Client: My target is a GIY-YIG nuclease family protein from Alphaproteobacteria.

Its sequence is: MNKDDRKAAITAYKERKPKAAIYAIRCTAADALWVGPTLNPDSVQNRIWFTLRFGNHPNRDLQQAWTAHGADAFAIETLELFEPDADRYLRDNQLKDRAAHWRSKLDARPV

The starting minibinder is: MSEEEAKRKAVEYYMAIMALAKETGDYDYEAERILDEFNEGLQKGEYKKYLEELKKFYEKLKEKRRRRQ

Predicted starting complex, target first:
């Protein structure tokens, strides 16, 4: 990648629109599913995996499954990717309502 | 402060911020953004660099939560 290509890539990254997502964490060995919202879909796996590897994730149920079965039993997937509302209150309700919808549909736990 | 103590405290603040942000009924995207920014640094072992920033943010979040109660 030459200098012009790198500079163009950095500029495009800075100009990309924010995305929101509803994601699912699956542990196949425990037949378990957790669903949550995020405003940082590109980073959410890194944060959650780091927390679980450290051994102190605030969700005790999720942490116990990770400790028992290990990273190889876990996967994350995006259930829905969407543009968040510009208004903070509408956005926060949108995230909450969409995550709750998917949890109900999939009989999943909160993250 | 030793490097091991700095690591322990930085990770403790990181985990405390994550836990406190999840206790609200409101989604706290600023907490998630800050945790994501610091996560790369913590994975590179840059614990002393971020320790004071994590502490300051944790105290800010605690104060914000206290006023809502």
């Amino acid at each position: 990648m030459n200098k012009d290509d790198r500079k163009a890539a950095i500029t495009a990254y800075k100009e990309r629109k924010p995305k929101a997502a509803i994601y699912a964490i699956r542990c196949t060995a425990a037949d378990a599913l957790w669903v949550g919202p995020t405003l940082n879909p590109d980073s959410v796996q890194n944060r959650i995996w780091f927390t679980l590897r450290f051994g102190n994730h605030p969700n005790r149920d999720l942490q116990q499954a990770w400790t028992a079965h290990g990273a190889d039993a876990f996967a994350i997937e995006t259930l829905e990717l969407f543009e968040p509302d510009a208004d903070r209150y509408l956005r926060d309700n949108q995230l909450k309502d969409r995550a709750a919808h998917w949890r109900s549909k999939l009989d999943a736990r909160p993250v | 402060m030793s490097e091991e103590e700095a690591k322990r405290k930085a990770v403790e603040y990181y985990m405390a911020i994550m836990a406190l942000a999840k206790e609200t009924g409101d989604y706290d995207y600023e907490a998630e953004r800050i945790l994501d920014e610091f996560n790369e640094g913590l994975q590179k072992g840059e614990y002393k660099k971020y320790l004071e920033e994590l502490k300051k943010f944790y105290e800010k979040l605690k104060e914000k939560r206290r006023r809502r109660q």

Where does the binder sit?

Consultant: Its first helix lies against the target's F50, T51, F54 and P58, while its second runs past T38, L39, N40, S43 and R47 and also reaches F50. The structures and all effects on binding are computed predictions, not measurements. Each variant is compared with the incumbent, the best design so far.

Client: The binder's L35, in the second helix, rests against the target's R47. Is L35->W an improvement over the starting design?

Consultant: No, it's a predicted step backward. The tryptophan touches the target's R47, I48 and H57 and hydrogen-bonds to T51, but the binder shifts, and its first helix loses contacts with F50 and F54. The large ring probably cannot fit without displacing its neighbours.

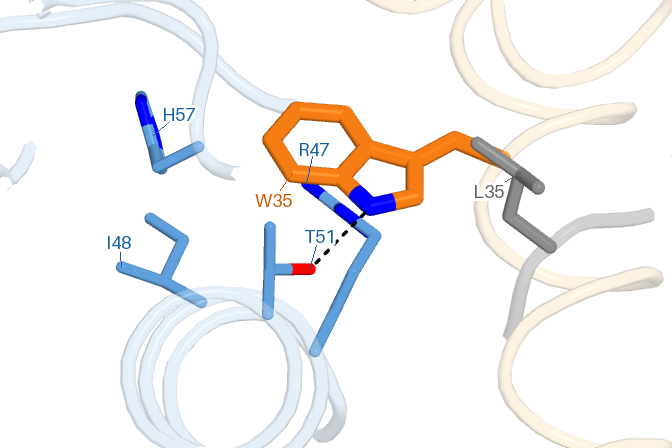
L35->W, with the old side chain in gray, the new one in orange, and the target's R47, I48, T51 and H57 in blue. Throughout, dashed lines are the polar contacts of just the one model drawn; only those that persist from model to model count as bonds in the text.

Client: In the binder's first helix, M18 touches the target's T51 and P58. Does M18->V weaken the interaction?

Consultant: No, the modelled interaction is essentially unaffected. Valine keeps P58 but no longer reaches T51, which suggests that this contact is dispensable. With nothing gained, M18 stays.

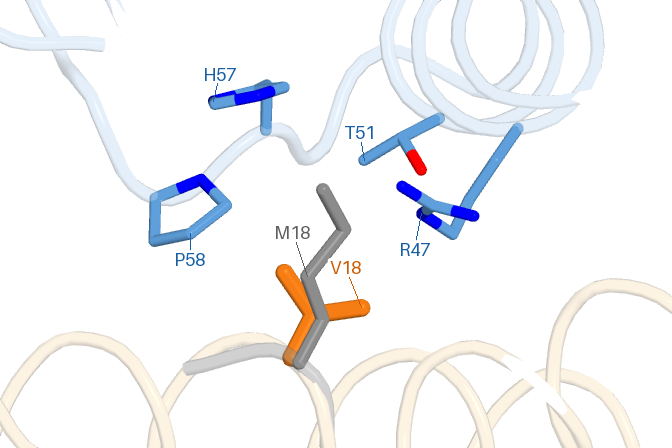
M18->V beside the target's R47, T51, H57 and P58.

Client: Back to the binder's L35, against the target's R47. If L35->I were the only difference from the incumbent, would binding remain the same?

Consultant: No, it would be expected to decrease. Isoleucine only grazes R47. It is as large as leucine but branches closer to the backbone, so shape seems to matter here.

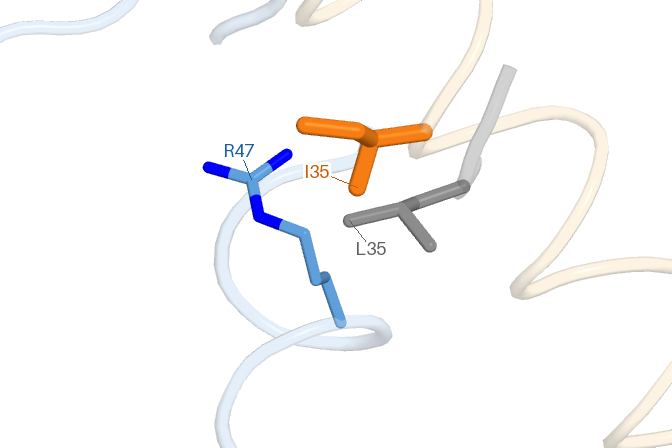
L35->I beside the target's R47.

Client: L35->A shortens that same neighbour of R47. Would you tag the variant better, worse or a tie?

Consultant: Worse, by prediction. Alanine hardly reaches the target's R47. It suits helices well, so the likelier problem is the loss of leucine's nonpolar surface along the arginine side chain.

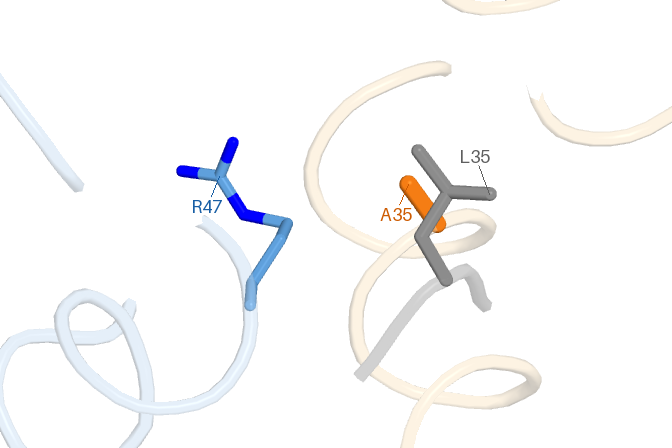
L35->A with the target's R47.

Client: The binder's I34, also in the second helix, has no consistent contact with the target. Is I34->A an improvement?

Consultant: No, it's predicted to be on par, and I34 stays. Alanine makes no lasting contact either, which probably explains the tolerance. Elsewhere, the binder's N39 replaces L35 against the target's R47, and its M15 leaves F50, so a lost contact need not carry a penalty.

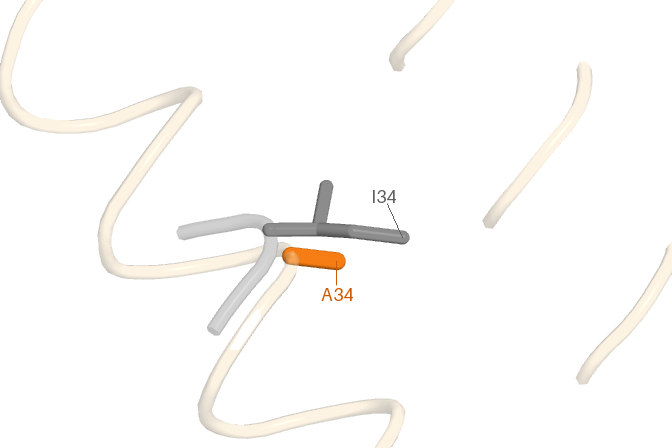
I34->A, with no target residue near enough to be drawn.

Client: The binder's D36, in the second helix, hydrogen-bonds to the target's N40, touches S43 and forms a salt bridge with R47. Does D36->N weaken the interaction?

Consultant: Yes, it weakens the predicted interaction. The variant cannot be placed reliably, so its contacts are unknown. Asparagine has nearly the shape of aspartate without the charge, which points to the salt bridge as the likely loss.

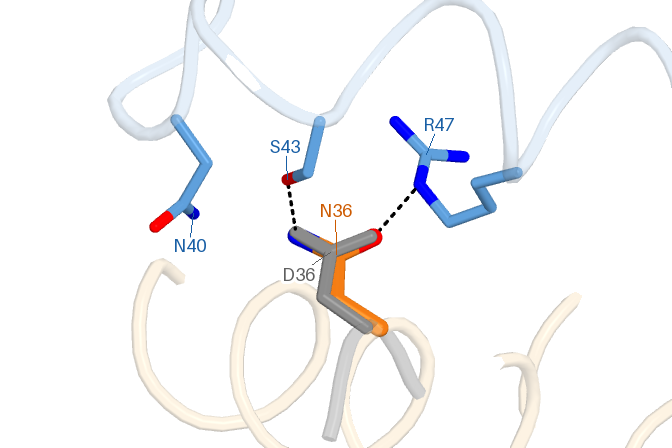
D36->N near the target's N40, S43 and R47.

Client: Early in the second helix, the binder's Y29 leans on the target's L39. With Y29->D as the only difference, would binding remain the same?

Consultant: No, computed binding would decrease. Aspartate scarcely meets L39, and a short, charged side chain is presumably a poor substitute for a ring beside a nonpolar leucine.

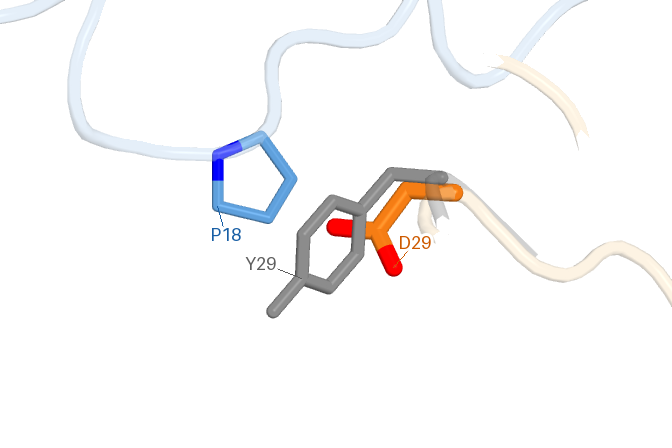
Y29->D with the target's P18, the old binder overlaid on the new pose.

Client: In the first helix, the binder's K22 hydrogen-bonds to the backbone of the target's V111. Is K22->Y better, worse or a tie?

Consultant: Far better in the prediction, and it becomes the incumbent. Tyrosine gives up that hydrogen bond and lies against the target's P58, N59 and V111. A broad, rigid ring probably covers this loop surface more effectively than a flexible lysine, whose hydrogen bond competes with water.

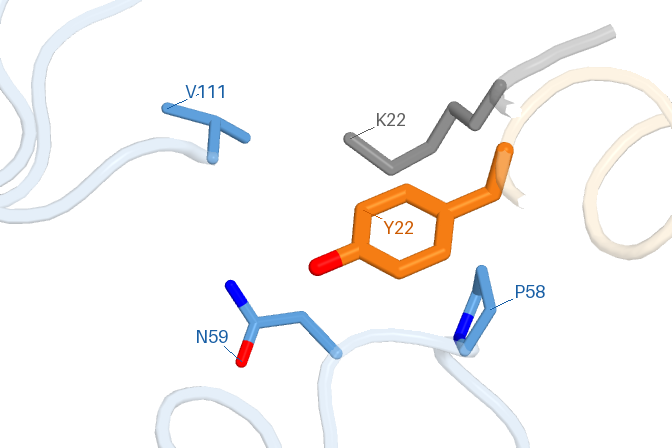
K22->Y beside the target's P58, N59 and V111.

Client: With Y22 carried forward, the binder's D36 still bonds to the target's N40, touches S43 and pairs with R47. Is D36->L an improvement?

Consultant: No, it's a large step backward in predicted binding. Leucine touches all three residues but forms neither the hydrogen bond nor the salt bridge. Filling the space is apparently not enough at this polar patch.

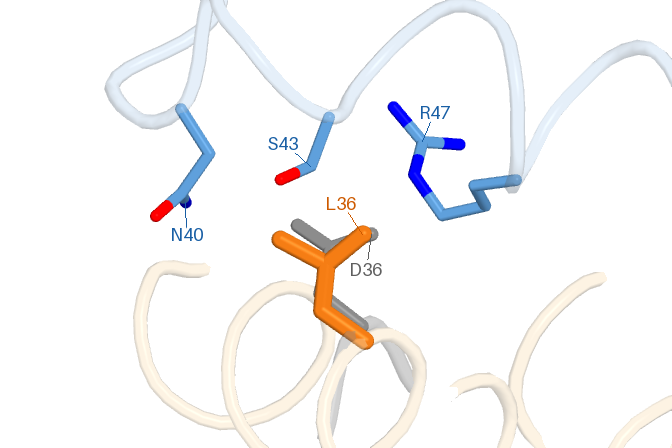
D36->L among the target's N40, S43 and R47.

Client: In the incumbent's first helix, Y14 sits against the target's F50 and hydrogen-bonds to T51 and the backbone of R47. Does Y14->M weaken the interaction?

Consultant: Yes, the modelled interaction weakens sharply. Methionine still touches F50, but both hydrogen bonds disappear. Tyrosine probably serves through both its ring and its hydroxyl, although this swap removes them together and cannot separate their contributions.

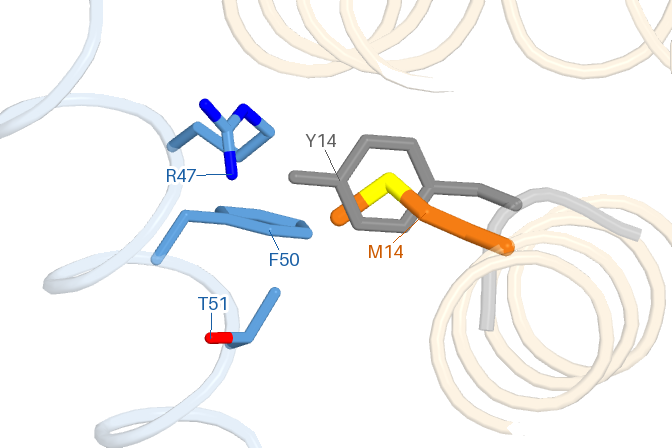
Y14->M beside the target's R47, F50 and T51.

Client: Next door, the binder's M15 contacts the target's F50, T51, F54 and N56. If M15->Y were the only change, would binding remain the same?

Consultant: No, it would be expected to fall steeply. Tyrosine keeps T51, F54 and N56 but loses F50. That alone hardly explains the drop, since the I34->A variant loses the same contact harmlessly. One possibility is that the hydroxyl is poorly accommodated in this largely nonpolar patch.

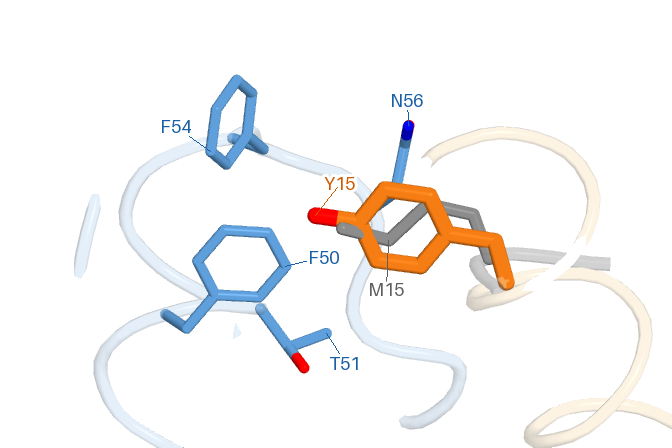
M15->Y among the target's F50, T51, F54 and N56.

Client: How would you tag D36->Q, replacing the binder's partner for the target's N40, S43 and R47: better, worse or a tie?

Consultant: Far worse, as computed. Glutamine keeps a hydrogen bond to N40 and touches S43, but loses R47. Asparagine, leucine and glutamine all lack the negative charge and all fall behind, which strengthens the case for the salt bridge.

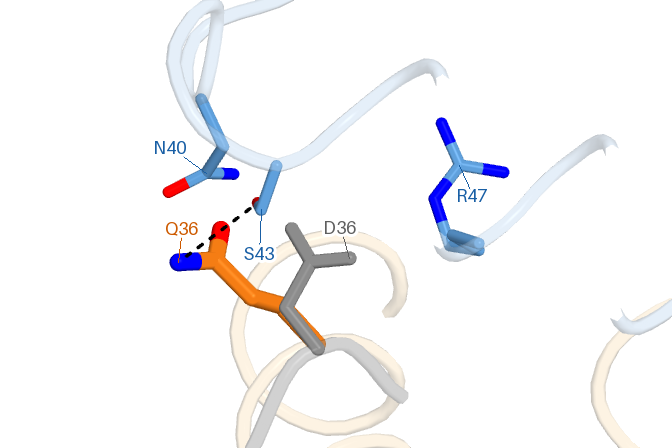
D36->Q beside the target's N40, S43 and R47.

Client: The binder's L35 still rests on the target's R47. Is L35->S an improvement over the incumbent?

Consultant: No, it's a long step backward in the prediction. No dependable bound arrangement emerges, so contacts cannot explain the result. A small, polar serine plausibly lacks the packing that leucine supplies, and it also favors helices less.

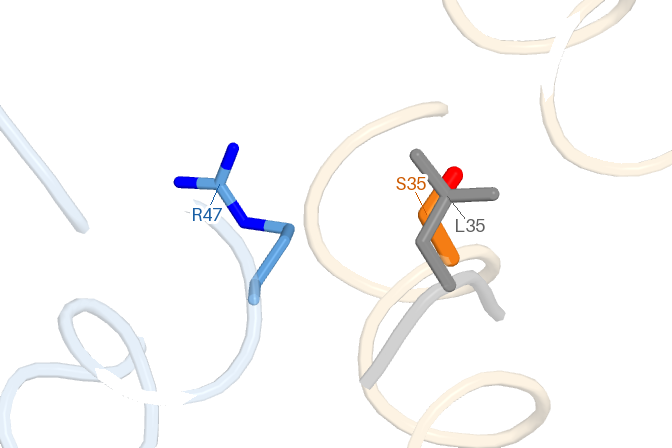
L35->S near the target's R47.

Client: Now that the binder carries Y22, does L35->I, at that same contact with R47, weaken the interaction?

Consultant: Yes, predicted binding weakens again. This time isoleucine does sit against R47, but the binder's M15 loses the target's F50, and Y27, in the binder's loop, loses P37 and T38. Merely reaching R47 seems insufficient, and leucine's shape may help seat the rest of the binder.

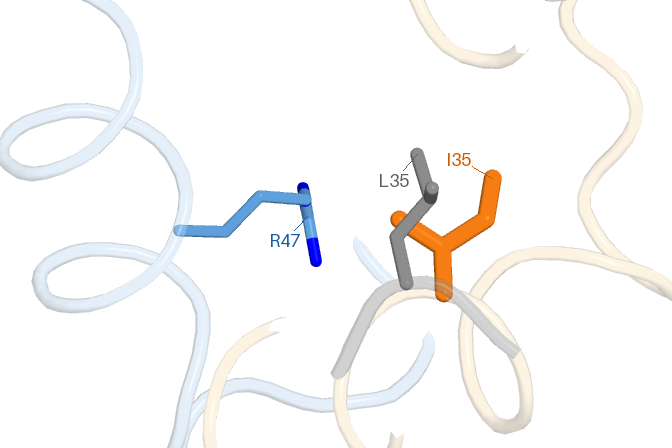
L35->I in the Y22 binder, with the target's R47.

Client: Take the binder's M15 again, against the target's F50, T51, F54 and N56. With M15->V alone, would binding remain the same?

Consultant: No, modelled binding would decrease. Valine touches N56 and P58 and leaves F50, T51 and F54, while the binder's Y22 loses P58 and N59. Valine is probably too short to span the patch, and the packing around it rearranges.

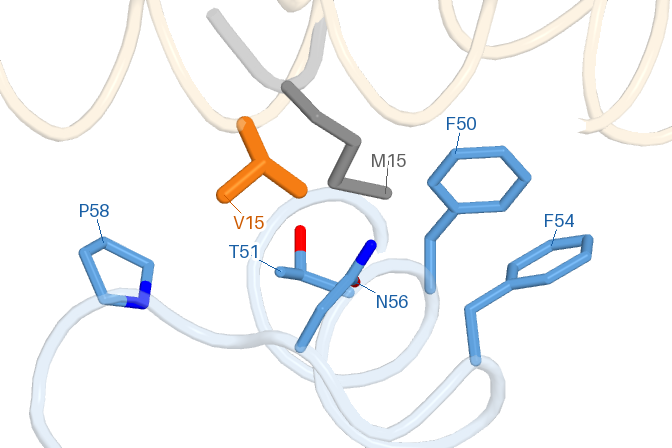
M15->V with the target's F50, T51, F54, N56 and P58.

Client: The binder's Y22 covers the target's P58, N59 and V111. Which tag fits Y22->E: better, worse or a tie?

Consultant: Worse, by a wide predicted margin. Glutamate only brushes V111 and loses the other two. Both lysine and glutamate trail tyrosine here, suggesting that this surface rewards a ring more than a charge of either sign.

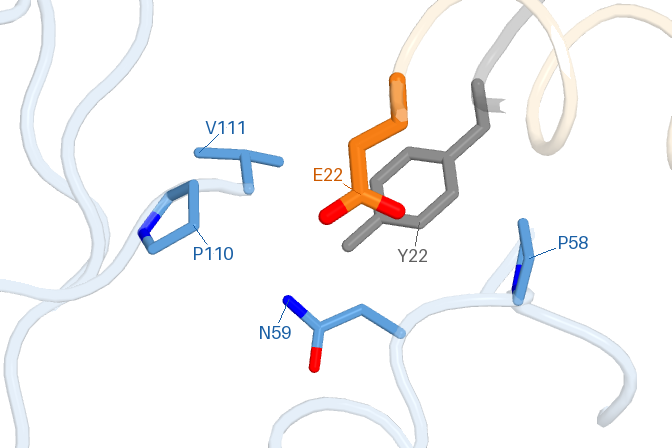
Y22->E beside the target's P58, N59, P110 and V111.

Client: M15->F replaces the binder's methionine against the target's F50, T51, F54 and N56. Is that variant an improvement?

Consultant: Yes, a predicted improvement, and it becomes the incumbent. Phenylalanine touches the same residues, so the contacts alone don't explain the gain. Its ring plausibly fits F50 and F54 more snugly than methionine does, with the reach that valine lacks. Tyrosine differs from it only by a hydroxyl, which supports the idea that this group is unwelcome here.

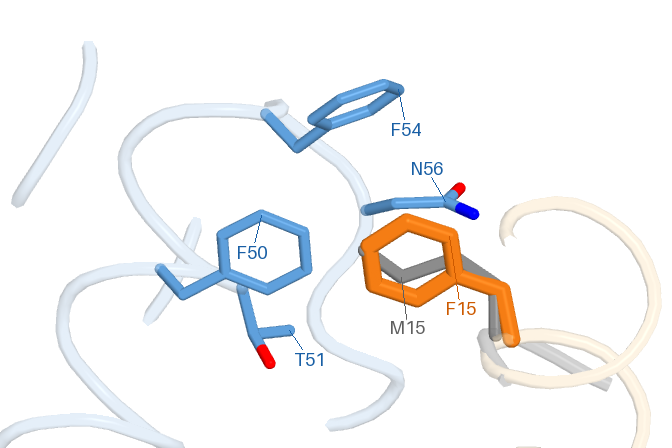
M15->F among the target's F50, T51, F54 and N56.

Client: Which design is best overall?

Consultant: The one carrying K22->Y and M15->F. Its predicted binding is far better than that of the start, and its interface is modelled with confidence.

Its sequence is: MSEEEAKRKAVEYYFAIMALAYETGDYDYEAERILDEFNEGLQKGEYKKYLEELKKFYEKLKEKRRRRQ

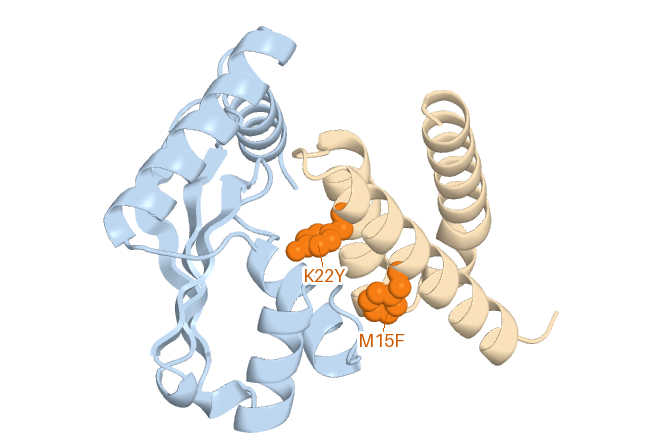
The whole final complex, with the target in pale blue, the binder in pale orange, and the binder's F15 and Y22 as orange spheres.

Client: What does this target want from a binder?

Consultant: On the binder's first helix, the predictions favor aromatic side chains matched to their surroundings: tyrosine at 22 over the target's P58, N59 and V111, phenylalanine at 15 against F50, T51, F54 and N56, and tyrosine at 14 beside F50.

On the second helix, they favor tyrosine at 29 against the target's L39, and two kinds of partner for R47: leucine at 35 for packing and aspartate at 36 for charge. The binder's E32 also pairs with R47, and its Y27 lies along P37, T38 and L39, though no swap tests either. Valine at binder position 18 and alanine at 34 are each tolerated without benefit.

The predictions argue against removing the charge at 36, making 35 bulkier, smaller or branched near the backbone, and putting tyrosine or valine at 15. They also disfavor trading the ring at 14 for methionine, or those at 22 and 29 for acidic side chains.